# Point mutations in a nanobody designed against a LysR family regulator

The target was a LysR family transcriptional regulator from Bacillota.

Target sequence (possibly a single domain): MELRQLSYFTTIVNEGNISQAAKKLNISQPPLSHQMKLLEAELGVTLFERGSRHIRLTPAGKTFYDRALAILDLSQTARTELTAQKQEIQGVVRLGIISSAVDL

Starting nanobody binder, numbered sequentially along the chain: QVQLQESGGGLVQAGGSLRLSCAASGSTDGIIAMGWYRQAPGKQRELVAAIYIGDLTIYANSVKGRFTISRDNAANTVYLQMNSLKPEDTAVYYCNVRKLIDVTKFEGYWGQGTQVTVSS

Folding the sequences together gives this model.
């Protein structure tokens, strides 16, 4: 299971349409669909309801969506935290993070 | 934009308890996580606890069993119940909200911080 597959899955769900997701991801639709079948096979569950033109999630799909968002966000947060460590304070100036928008 | 209002910090004796609150307002659609970080003087900011959509909770090892994170979805409010407080818990505690702002992009918003001081 790869972070790329989680990003593909969450984008399909958020767009509600695999064609629009493929555009957002700058890839064609066939490899996107293929990766979703590989993901379902690896997980041993069906994430999308069959026979629907519009994207609909199974109960397992709904659970996995929440977890995929958490994993993707934690991955980004971990990278951001490591970058902040490299910018350690070197002087008497103390910088606090106070209710302003923080860089992402 | 998300605005955050924190409350509940203060001075407490070791072994005591405090409850932190953080209410989110403004553009709250797309919030996927709410939580707390802390920073002691001379130390790097560290995750304390977070709660994600679908009720996944994450705790730093140093607070497991003592701290409990919870949320009120209707009020867009996250709480941190801090029990069995130790002097080592002394820090500024920051509310953090994570929001999905585009299909693949996450953004963080920070509170102004609330001081927690645990005296021995």
């Amino acid at each position: 299971m790869e972070l790329r597959q989680l990003s593909y899955f969450t984008t399909i769900v958020n767009e509600g349409n695999i064609s629009q997701a493929a555009k957002k991801l700058n890839i064609s639709q066939p490899p996107l669909s293929h990766q979703m079948k590989l993901l379902e096979a690896e997980l041993g569950v069906t994430l999308f309801e069959r026979g629907s033109r519009h994207i609909r999630l199974t109960p397992a799909g709904k659970t996995f969506y929440d977890r995929a968002l958490a994993i993707l966000d934690l991955s980004q947060t971990a990278r951001t935290e490591l970058t902040a460590q490299k910018q350690e304070i070197q002087g008497v100036v103390r910088l606090g993070i106070i209710s302003s928008a923080v860089d992402l | 934009q998300v605005q955050l209002q924190e409350s509940g910090g203060g001075l407490v004796q070791a072994g005591g308890s405090l409850r932190l609150s953080c209410a989110a307002s403004g553009s709250t659609d797309g919030i996927i996580a709410m939580g707390w970080y802390r920073q002691a003087p001379g130390k790097q900011r560290e995750l304390v606890a977070a709660i994600y959509i679908g009720d996944l909770t994450i705790y730093a090892n140093s607070v497991k069993g003592r701290f409990t994170i919870s949320r009120d979805n209707a009020a867009n409010t996250v709480y941190l119940q801090m029990n069995s407080l130790k002097p080592e818990d002394t820090a500024v505690y920051y509310c953090n909200v994570r929001k999905l702002i585009d299909v693949t992009k996450f953004e963080g918003y920070w509170g102004q911080g609330t001081q927690v001081t645990v005296s021995s």

All structures and changes in binding described here were computed, and none was measured.

## Step 1. T104S

Binder Thr104, in CDR3, only grazed target Ser7 and Thr11. Predicted affinity was higher with serine, and this variant became the best design so far. The new hydroxyl hydrogen-bonded to target Ser7. The pose also shifted, costing binder Tyr37, Gln44 and Val103 their contacts with target Glu81, Gln85 and Thr11, respectively. Removing threonine's branching methyl may have let the loop settle more favorably.

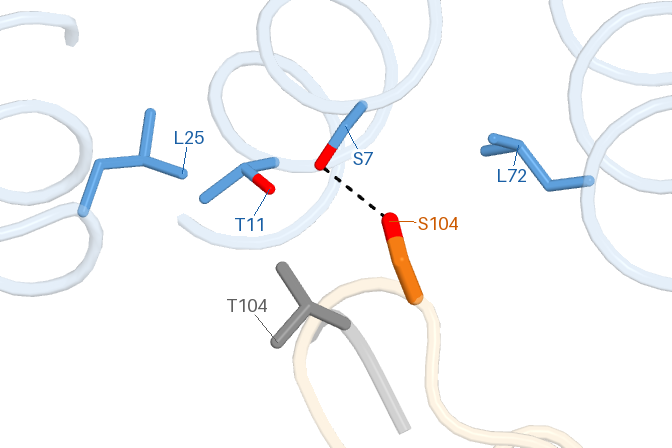
T104S beside target Ser7, Thr11, Leu25 and Leu72, with the old side chain in gray, the new one in orange and target residues in blue. Throughout, dashed lines are the polar contacts of just the one model drawn; the description keeps to bonds found in a majority of the models.

## Step 2. Y59N

In CDR2, binder Tyr59 had no persistent contact with the target. Asparagine left predicted affinity essentially unchanged and was not retained. It made no lasting contact either, suggesting that this side chain lay outside the interface.

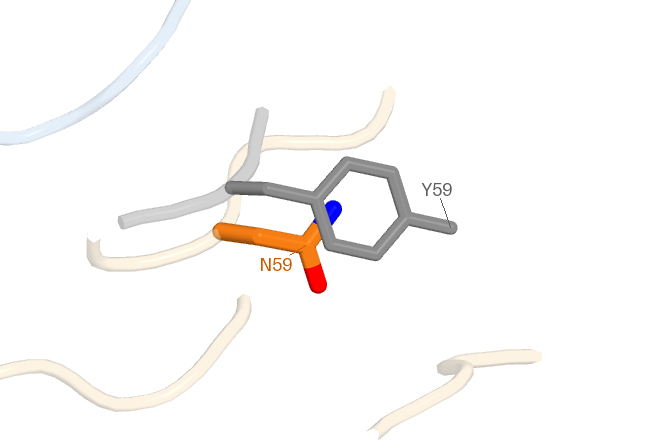
Y59N, with no target residue near enough to be drawn.

## Step 3. I32L

Binder Ile32, in CDR1, rested against target Asp73. The mutation to leucine was expected to reduce affinity and was set aside. Leucine kept that contact and also reached target Leu69, so the contacts did not explain the loss. Isoleucine's branching near the backbone may have suited the local structure better.

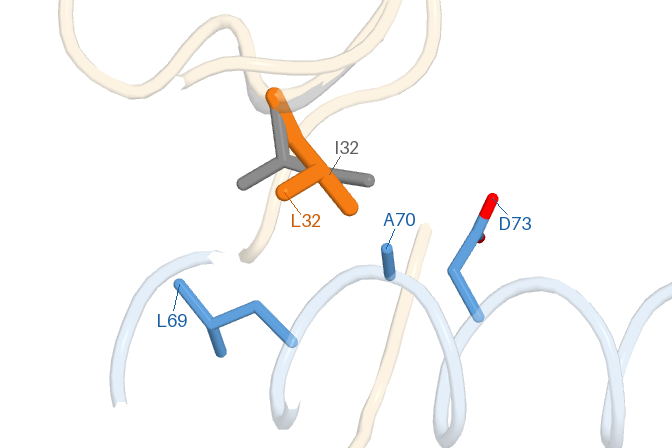
I32L near target Leu69, Ala70 and Asp73.

## Step 4. S104N

The binder's Ser104 was hydrogen-bonded to target Ser7. With asparagine, predicted affinity was about the same, and serine stayed. Asn104 lacked the bond and merely brushed target Ser7, Leu72 and Gln76. The bond therefore seemed dispensable, and the gain in step 1 may have owed more to removing threonine.

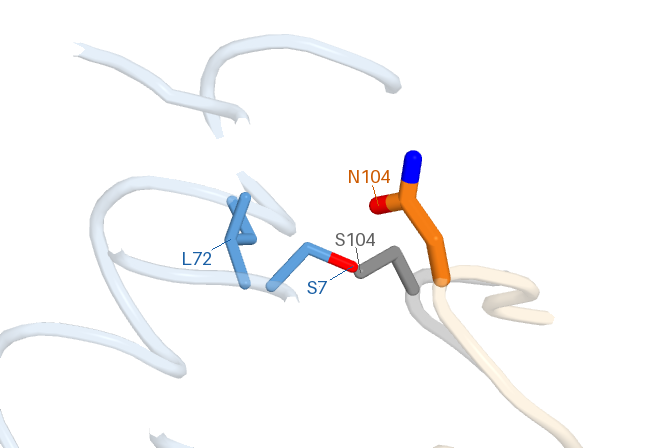
S104N with target Ser7 and Leu72.

## Step 5. L56F

Binder Leu56, in CDR2, lay against target Arg67. Phenylalanine was expected to have little effect on affinity and was not adopted. In a shifted pose, the ring touched target Ala70 and Val102 as well as Arg67. The site apparently had room for a larger hydrophobic group without rewarding it.

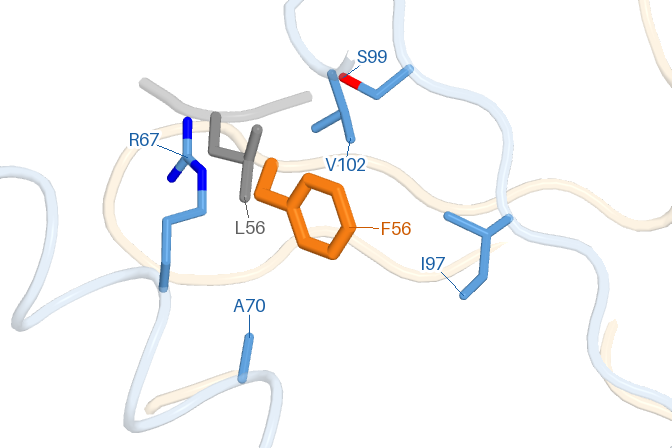
L56F among target Arg67, Ala70, Ile97, Ser99 and Val102.

## Step 6. Y52I

Binder Tyr52, in CDR2, packed against target Ala70, Asp73 and Leu74 and hydrogen-bonded to Asp73. Predicted affinity was far lower with isoleucine, which was rejected. The variant could not be placed reliably on the target. Hydrophobicity alone was probably insufficient, since isoleucine has neither the flat ring nor the hydroxyl of tyrosine.

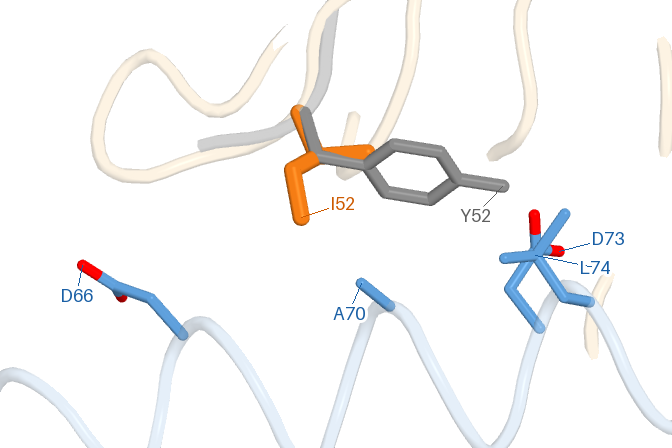
Y52I overlaid on the earlier design's pose, with target Asp66, Ala70, Asp73 and Leu74.

## Step 7. F106T

In CDR3, binder Phe106 covered target Leu69, Leu72, Asp73 and Gln76, and its backbone hydrogen-bonded to Gln76. Threonine was expected to reduce affinity, so phenylalanine remained. Thr106 kept the backbone bond and Asp73 packing and added hydrogen bonds to target Asp73 and Gln76, but lost both leucines. Binder Ile32 and Leu100 now reached target Leu69, and binder Gln44 met target Gln85. These gains apparently could not replace the ring's hydrophobic packing.

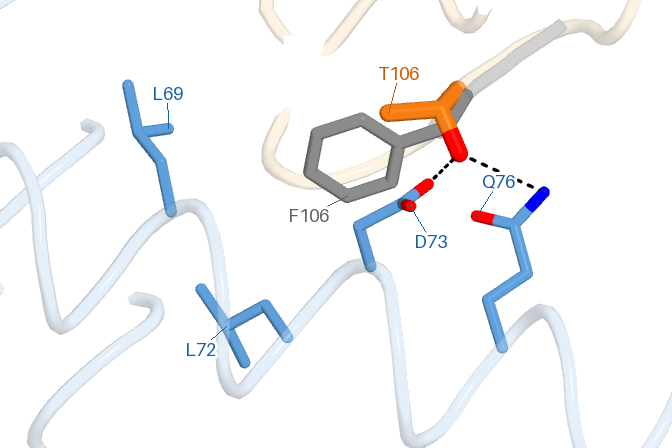
F106T against target Leu69, Leu72, Asp73 and Gln76.

## Step 8. K105L

Binder Lys105, in CDR3, made only marginal contact with target Gln76. Predicted affinity scarcely moved with leucine, and the mutation was dropped. Leu105 was equally peripheral, although binder Gln44 gained packing and a hydrogen bond with target Glu88. The charge at position 105 seemed to matter little.

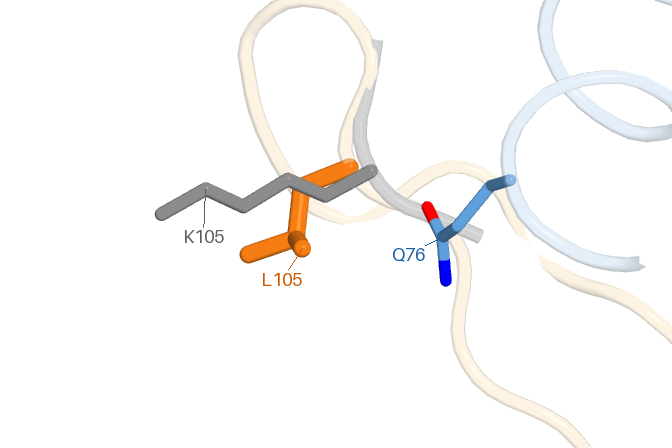
K105L next to target Gln76.

## Step 9. Y52A

This mutation trimmed binder Tyr52, which touched target Ala70, Asp73 and Leu74, to a methyl group. It was expected to reduce affinity sharply and was discarded. No dependable binding mode emerged, probably because alanine could neither cover this helical surface nor hydrogen-bond to target Asp73.

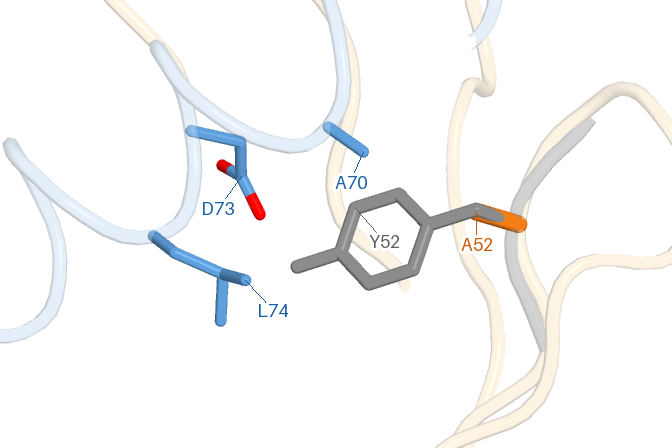
Y52A superimposed on the earlier design's pose, with target Ala70, Asp73 and Leu74.

## Step 10. F106H

Histidine replaced binder Phe106, whose ring lay across target Leu69, Leu72, Asp73 and Gln76. Predicted affinity was much lower, and the mutation was not kept. His106 retained the backbone bond and hydrogen-bonded to target Asp73, but its packing no longer included Leu69. Binder Ser104 lost its bond to target Ser7, while binder Tyr37, Ile53 and Val103 gained contacts with target Glu81, Leu69 and Thr11, respectively. A polar side chain again seemed unsuited to the leucine patch, though the contacts did not show why histidine fared worse than threonine.

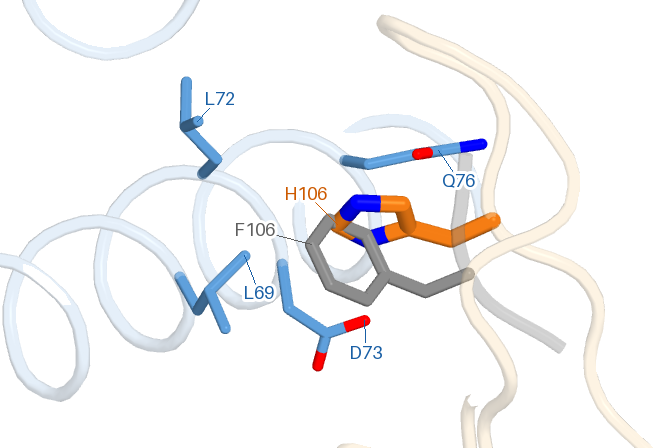
F106H with target Leu69, Leu72, Asp73 and Gln76.

## Step 11. L56P

Binder Leu56, which leaned on target Arg67, was changed to proline. This was expected to reduce affinity, and leucine was kept. Pro56 still touched target Arg67, leaving no lost contact to blame. Since phenylalanine had been tolerated, proline's constrained backbone was a plausible cause.

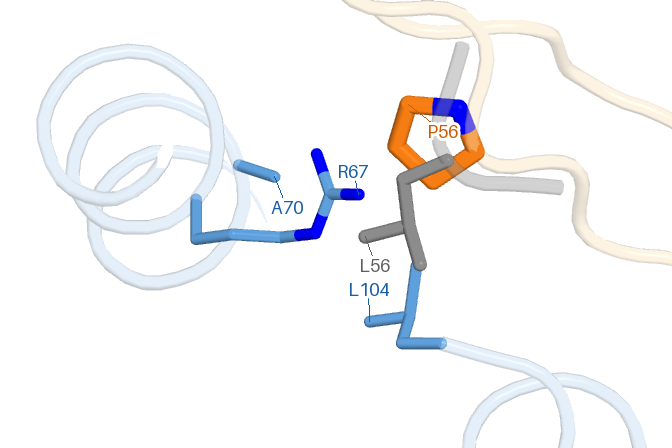
L56P near target Arg67, Ala70 and Leu104.

## Step 12. G54E

Binder Gly54, in CDR2, lightly touched target Asp66 and Arg67. Glutamate gave a far lower predicted affinity and was rejected. The pose shifted, and Glu54 pressed against target Asp66, bringing two negative charges together. Repulsion was the likely cause, perhaps compounded by the loss of glycine's backbone freedom.

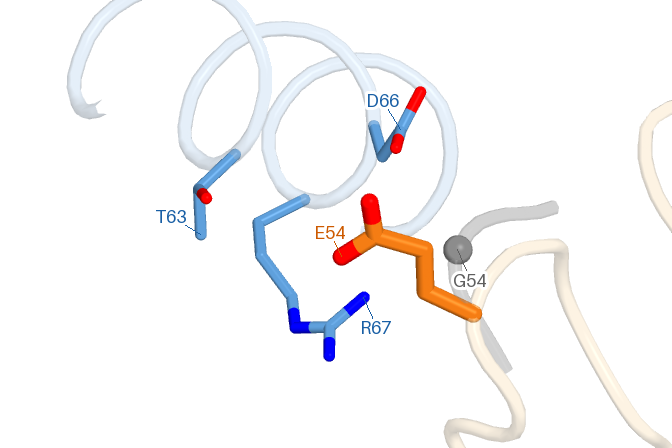
G54E beside target Thr63, Asp66 and Arg67.

## Step 13. D102E

In CDR3, binder Asp102 formed a salt bridge with target Lys24. The longer glutamate was expected to leave affinity much as it was and was not carried forward. Glu102 had no stable target contact, while the pose shifted and binder Gln44 packed and hydrogen-bonded with target Glu88. Either the salt bridge contributed little or the new contacts offset its loss.

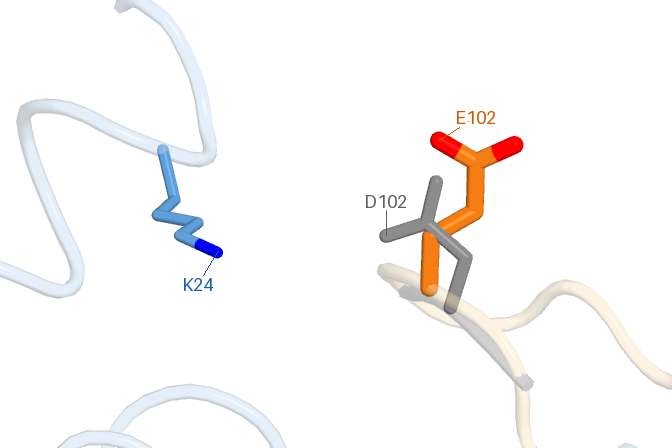
D102E and target Lys24.

## Step 14. I53F

Binder Ile53, in CDR2, sat against target Asp66. Predicted affinity was comparable with phenylalanine, so the best design so far stood. The ring only skimmed target Asp66 and Arg67, and binder Ile32 gained packing on target Leu69. This charged surface seemed to offer little to a larger hydrophobic group.

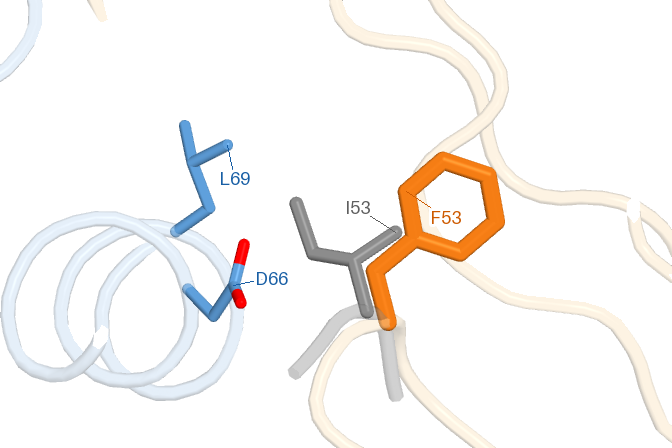
I53F near target Asp66 and Leu69.

## Step 15. Y52E

Glutamate took the place of binder Tyr52, which hydrogen-bonded to target Asp73 and packed on Ala70 and Leu74. The mutation was expected to reduce affinity greatly and was abandoned. Its pose was too uncertain to interpret. Besides removing the ring, it would presumably have put a negative charge beside target Asp73.

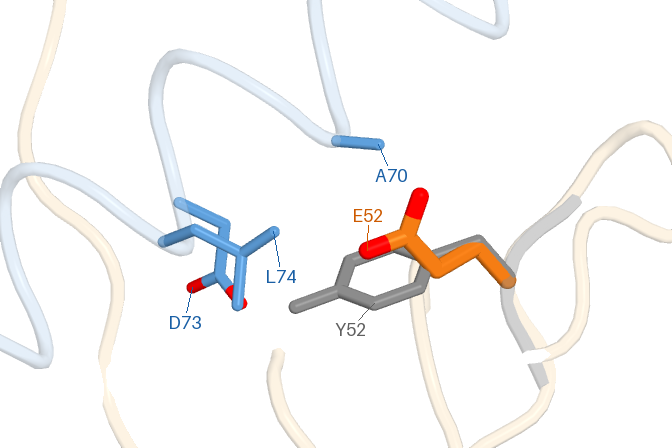
Y52E laid onto the earlier design's pose, with target Ala70, Asp73 and Leu74.

## Step 16. Y52N

Binder Tyr52, spanning target Ala70, Asp73 and Leu74, was exchanged for a neutral amide. Predicted affinity was far lower, and tyrosine was retained. Once more, no trustworthy pose was found. Asparagine can donate hydrogen bonds, but it probably lacked the reach and packing surface needed here.

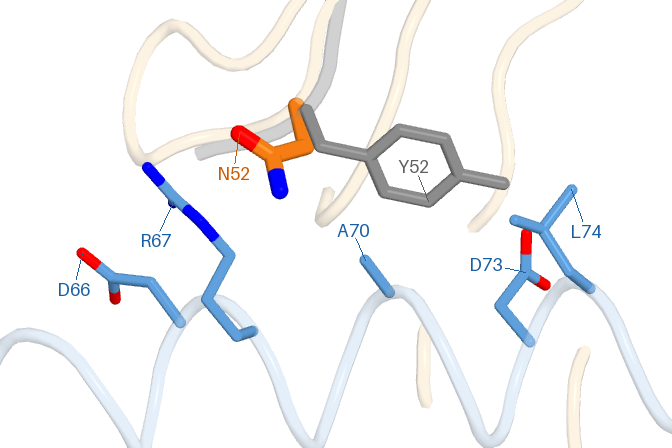
Y52N placed in the earlier design's pose, with target Asp66, Arg67, Ala70, Asp73 and Leu74.

## Step 17. R98Y

Binder Arg98, in CDR3, packed and formed a salt bridge with target Asp73 and hydrogen-bonded to target Thr77. Tyrosine was expected to reduce affinity severely and was not adopted. The variant had no well-defined placement on the target. Losing the positive partner of target Asp73 was a likely reason, although the rigid ring may also have fitted poorly.

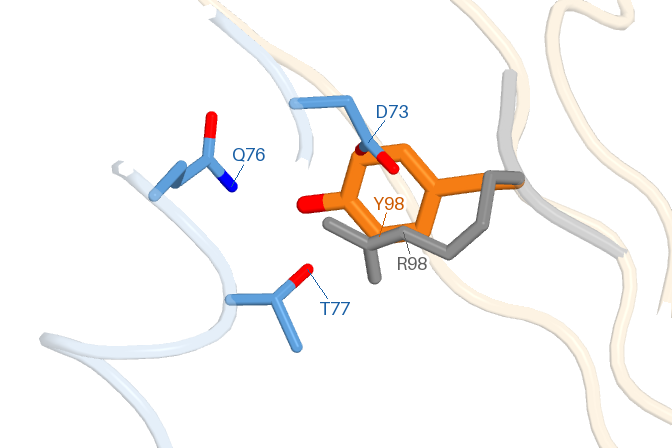
R98Y overlaid on the earlier design's pose, with target Asp73, Gln76 and Thr77.

## Step 18. V103R

In CDR3, binder Val103 nestled against target Lys24. With arginine, predicted affinity was lower, and valine stayed. Arg103 made a salt bridge with target Glu15, plus packing and a backbone hydrogen bond with target Asn14. However, its positive charge lay close to target Lys24, and that repulsion may have outweighed the gains.

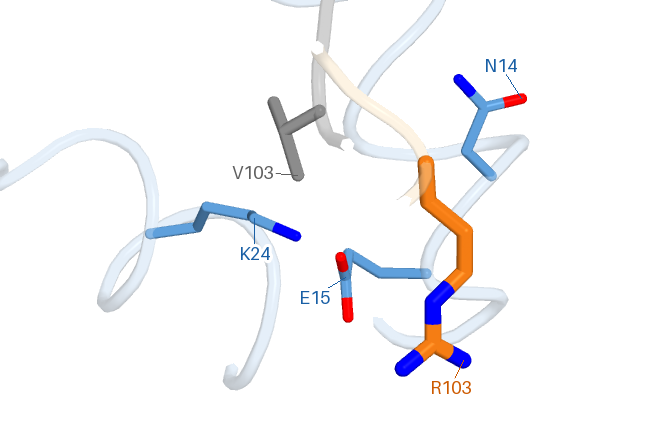
V103R with target Asn14, Glu15 and Lys24, the old binder superimposed on the new pose.

## Step 19. I53N

Binder Ile53, which packed against target Asp66, was replaced by asparagine. The mutation was expected to enhance affinity, and the variant became the best design so far. Asn53 only brushed target Asp66 and Arg67. Binder Gln44 gained a hydrogen bond to target Glu88, but that bond had also appeared in steps 8 and 13 without benefit. The contacts thus gave no clear explanation, though a small polar residue may have suited this charged surface better than isoleucine or phenylalanine.

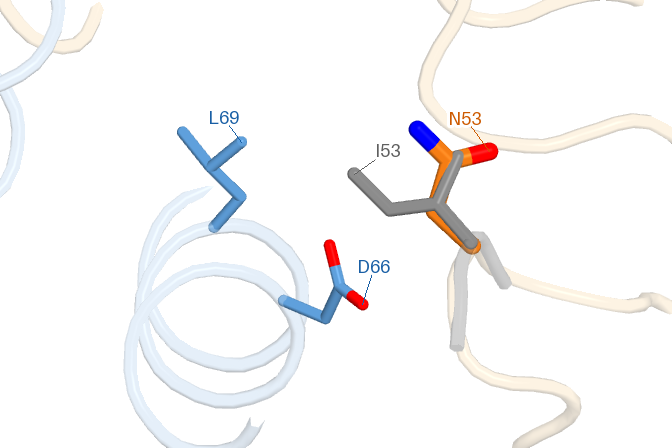
I53N beside target Asp66 and Leu69.

## Final design and preferences of the target

The best design overall carried I53N+T104S and had a higher predicted affinity than the starting nanobody.

Final sequence: QVQLQESGGGLVQAGGSLRLSCAASGSTDGIIAMGWYRQAPGKQRELVAAIYNGDLTIYANSVKGRFTISRDNAANTVYLQMNSLKPEDTAVYYCNVRKLIDVSKFEGYWGQGTQVTVSS

Its interface was modelled with moderate confidence. Alongside the CDR contacts, the binder's framework met the end of the target sequence, with a backbone hydrogen bond from binder Arg45 to target Gly96 and a salt bridge from binder Lys64 to target Asp103. No step mutated these residues.

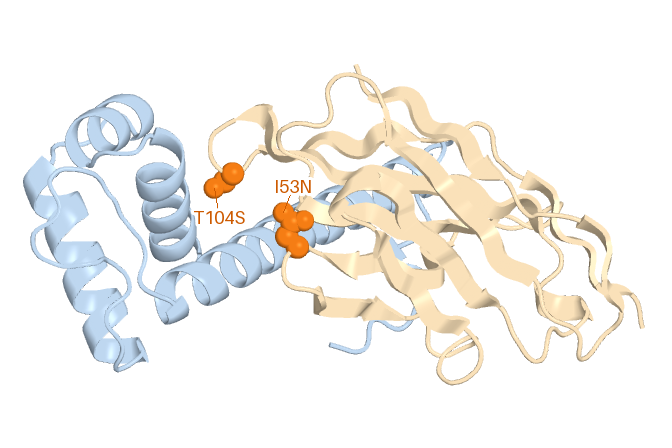
The final complex, with the target in pale blue, the binder in pale orange and the side chains changed by I53N+T104S as orange spheres.

The predictions favored a binder anchored on the target helix around Asp73 by three side chains. Binder position 52 called for tyrosine, covering target Ala70 and Leu74 while hydrogen-bonding to Asp73, although no other aromatic residue was tried. Position 98 favored arginine, paired with target Asp73 and Thr77. Position 106 favored a nonpolar ring over target Leu69 and Leu72.

Around this core, the predictions preferred isoleucine at binder position 32, asparagine at 53, glycine at 54, leucine or phenylalanine at 56, valine at 103, and serine or asparagine at 104. Positions 59, 102 and 105 each tolerated the one substitution tried. The predictions disfavored replacing the anchors, introducing proline at 56, and placing a negative charge beside target Asp66 or a positive one beside target Lys24. Additional polar contacts did not rescue predicted affinity when they came with lost hydrophobic packing or a nearby like charge.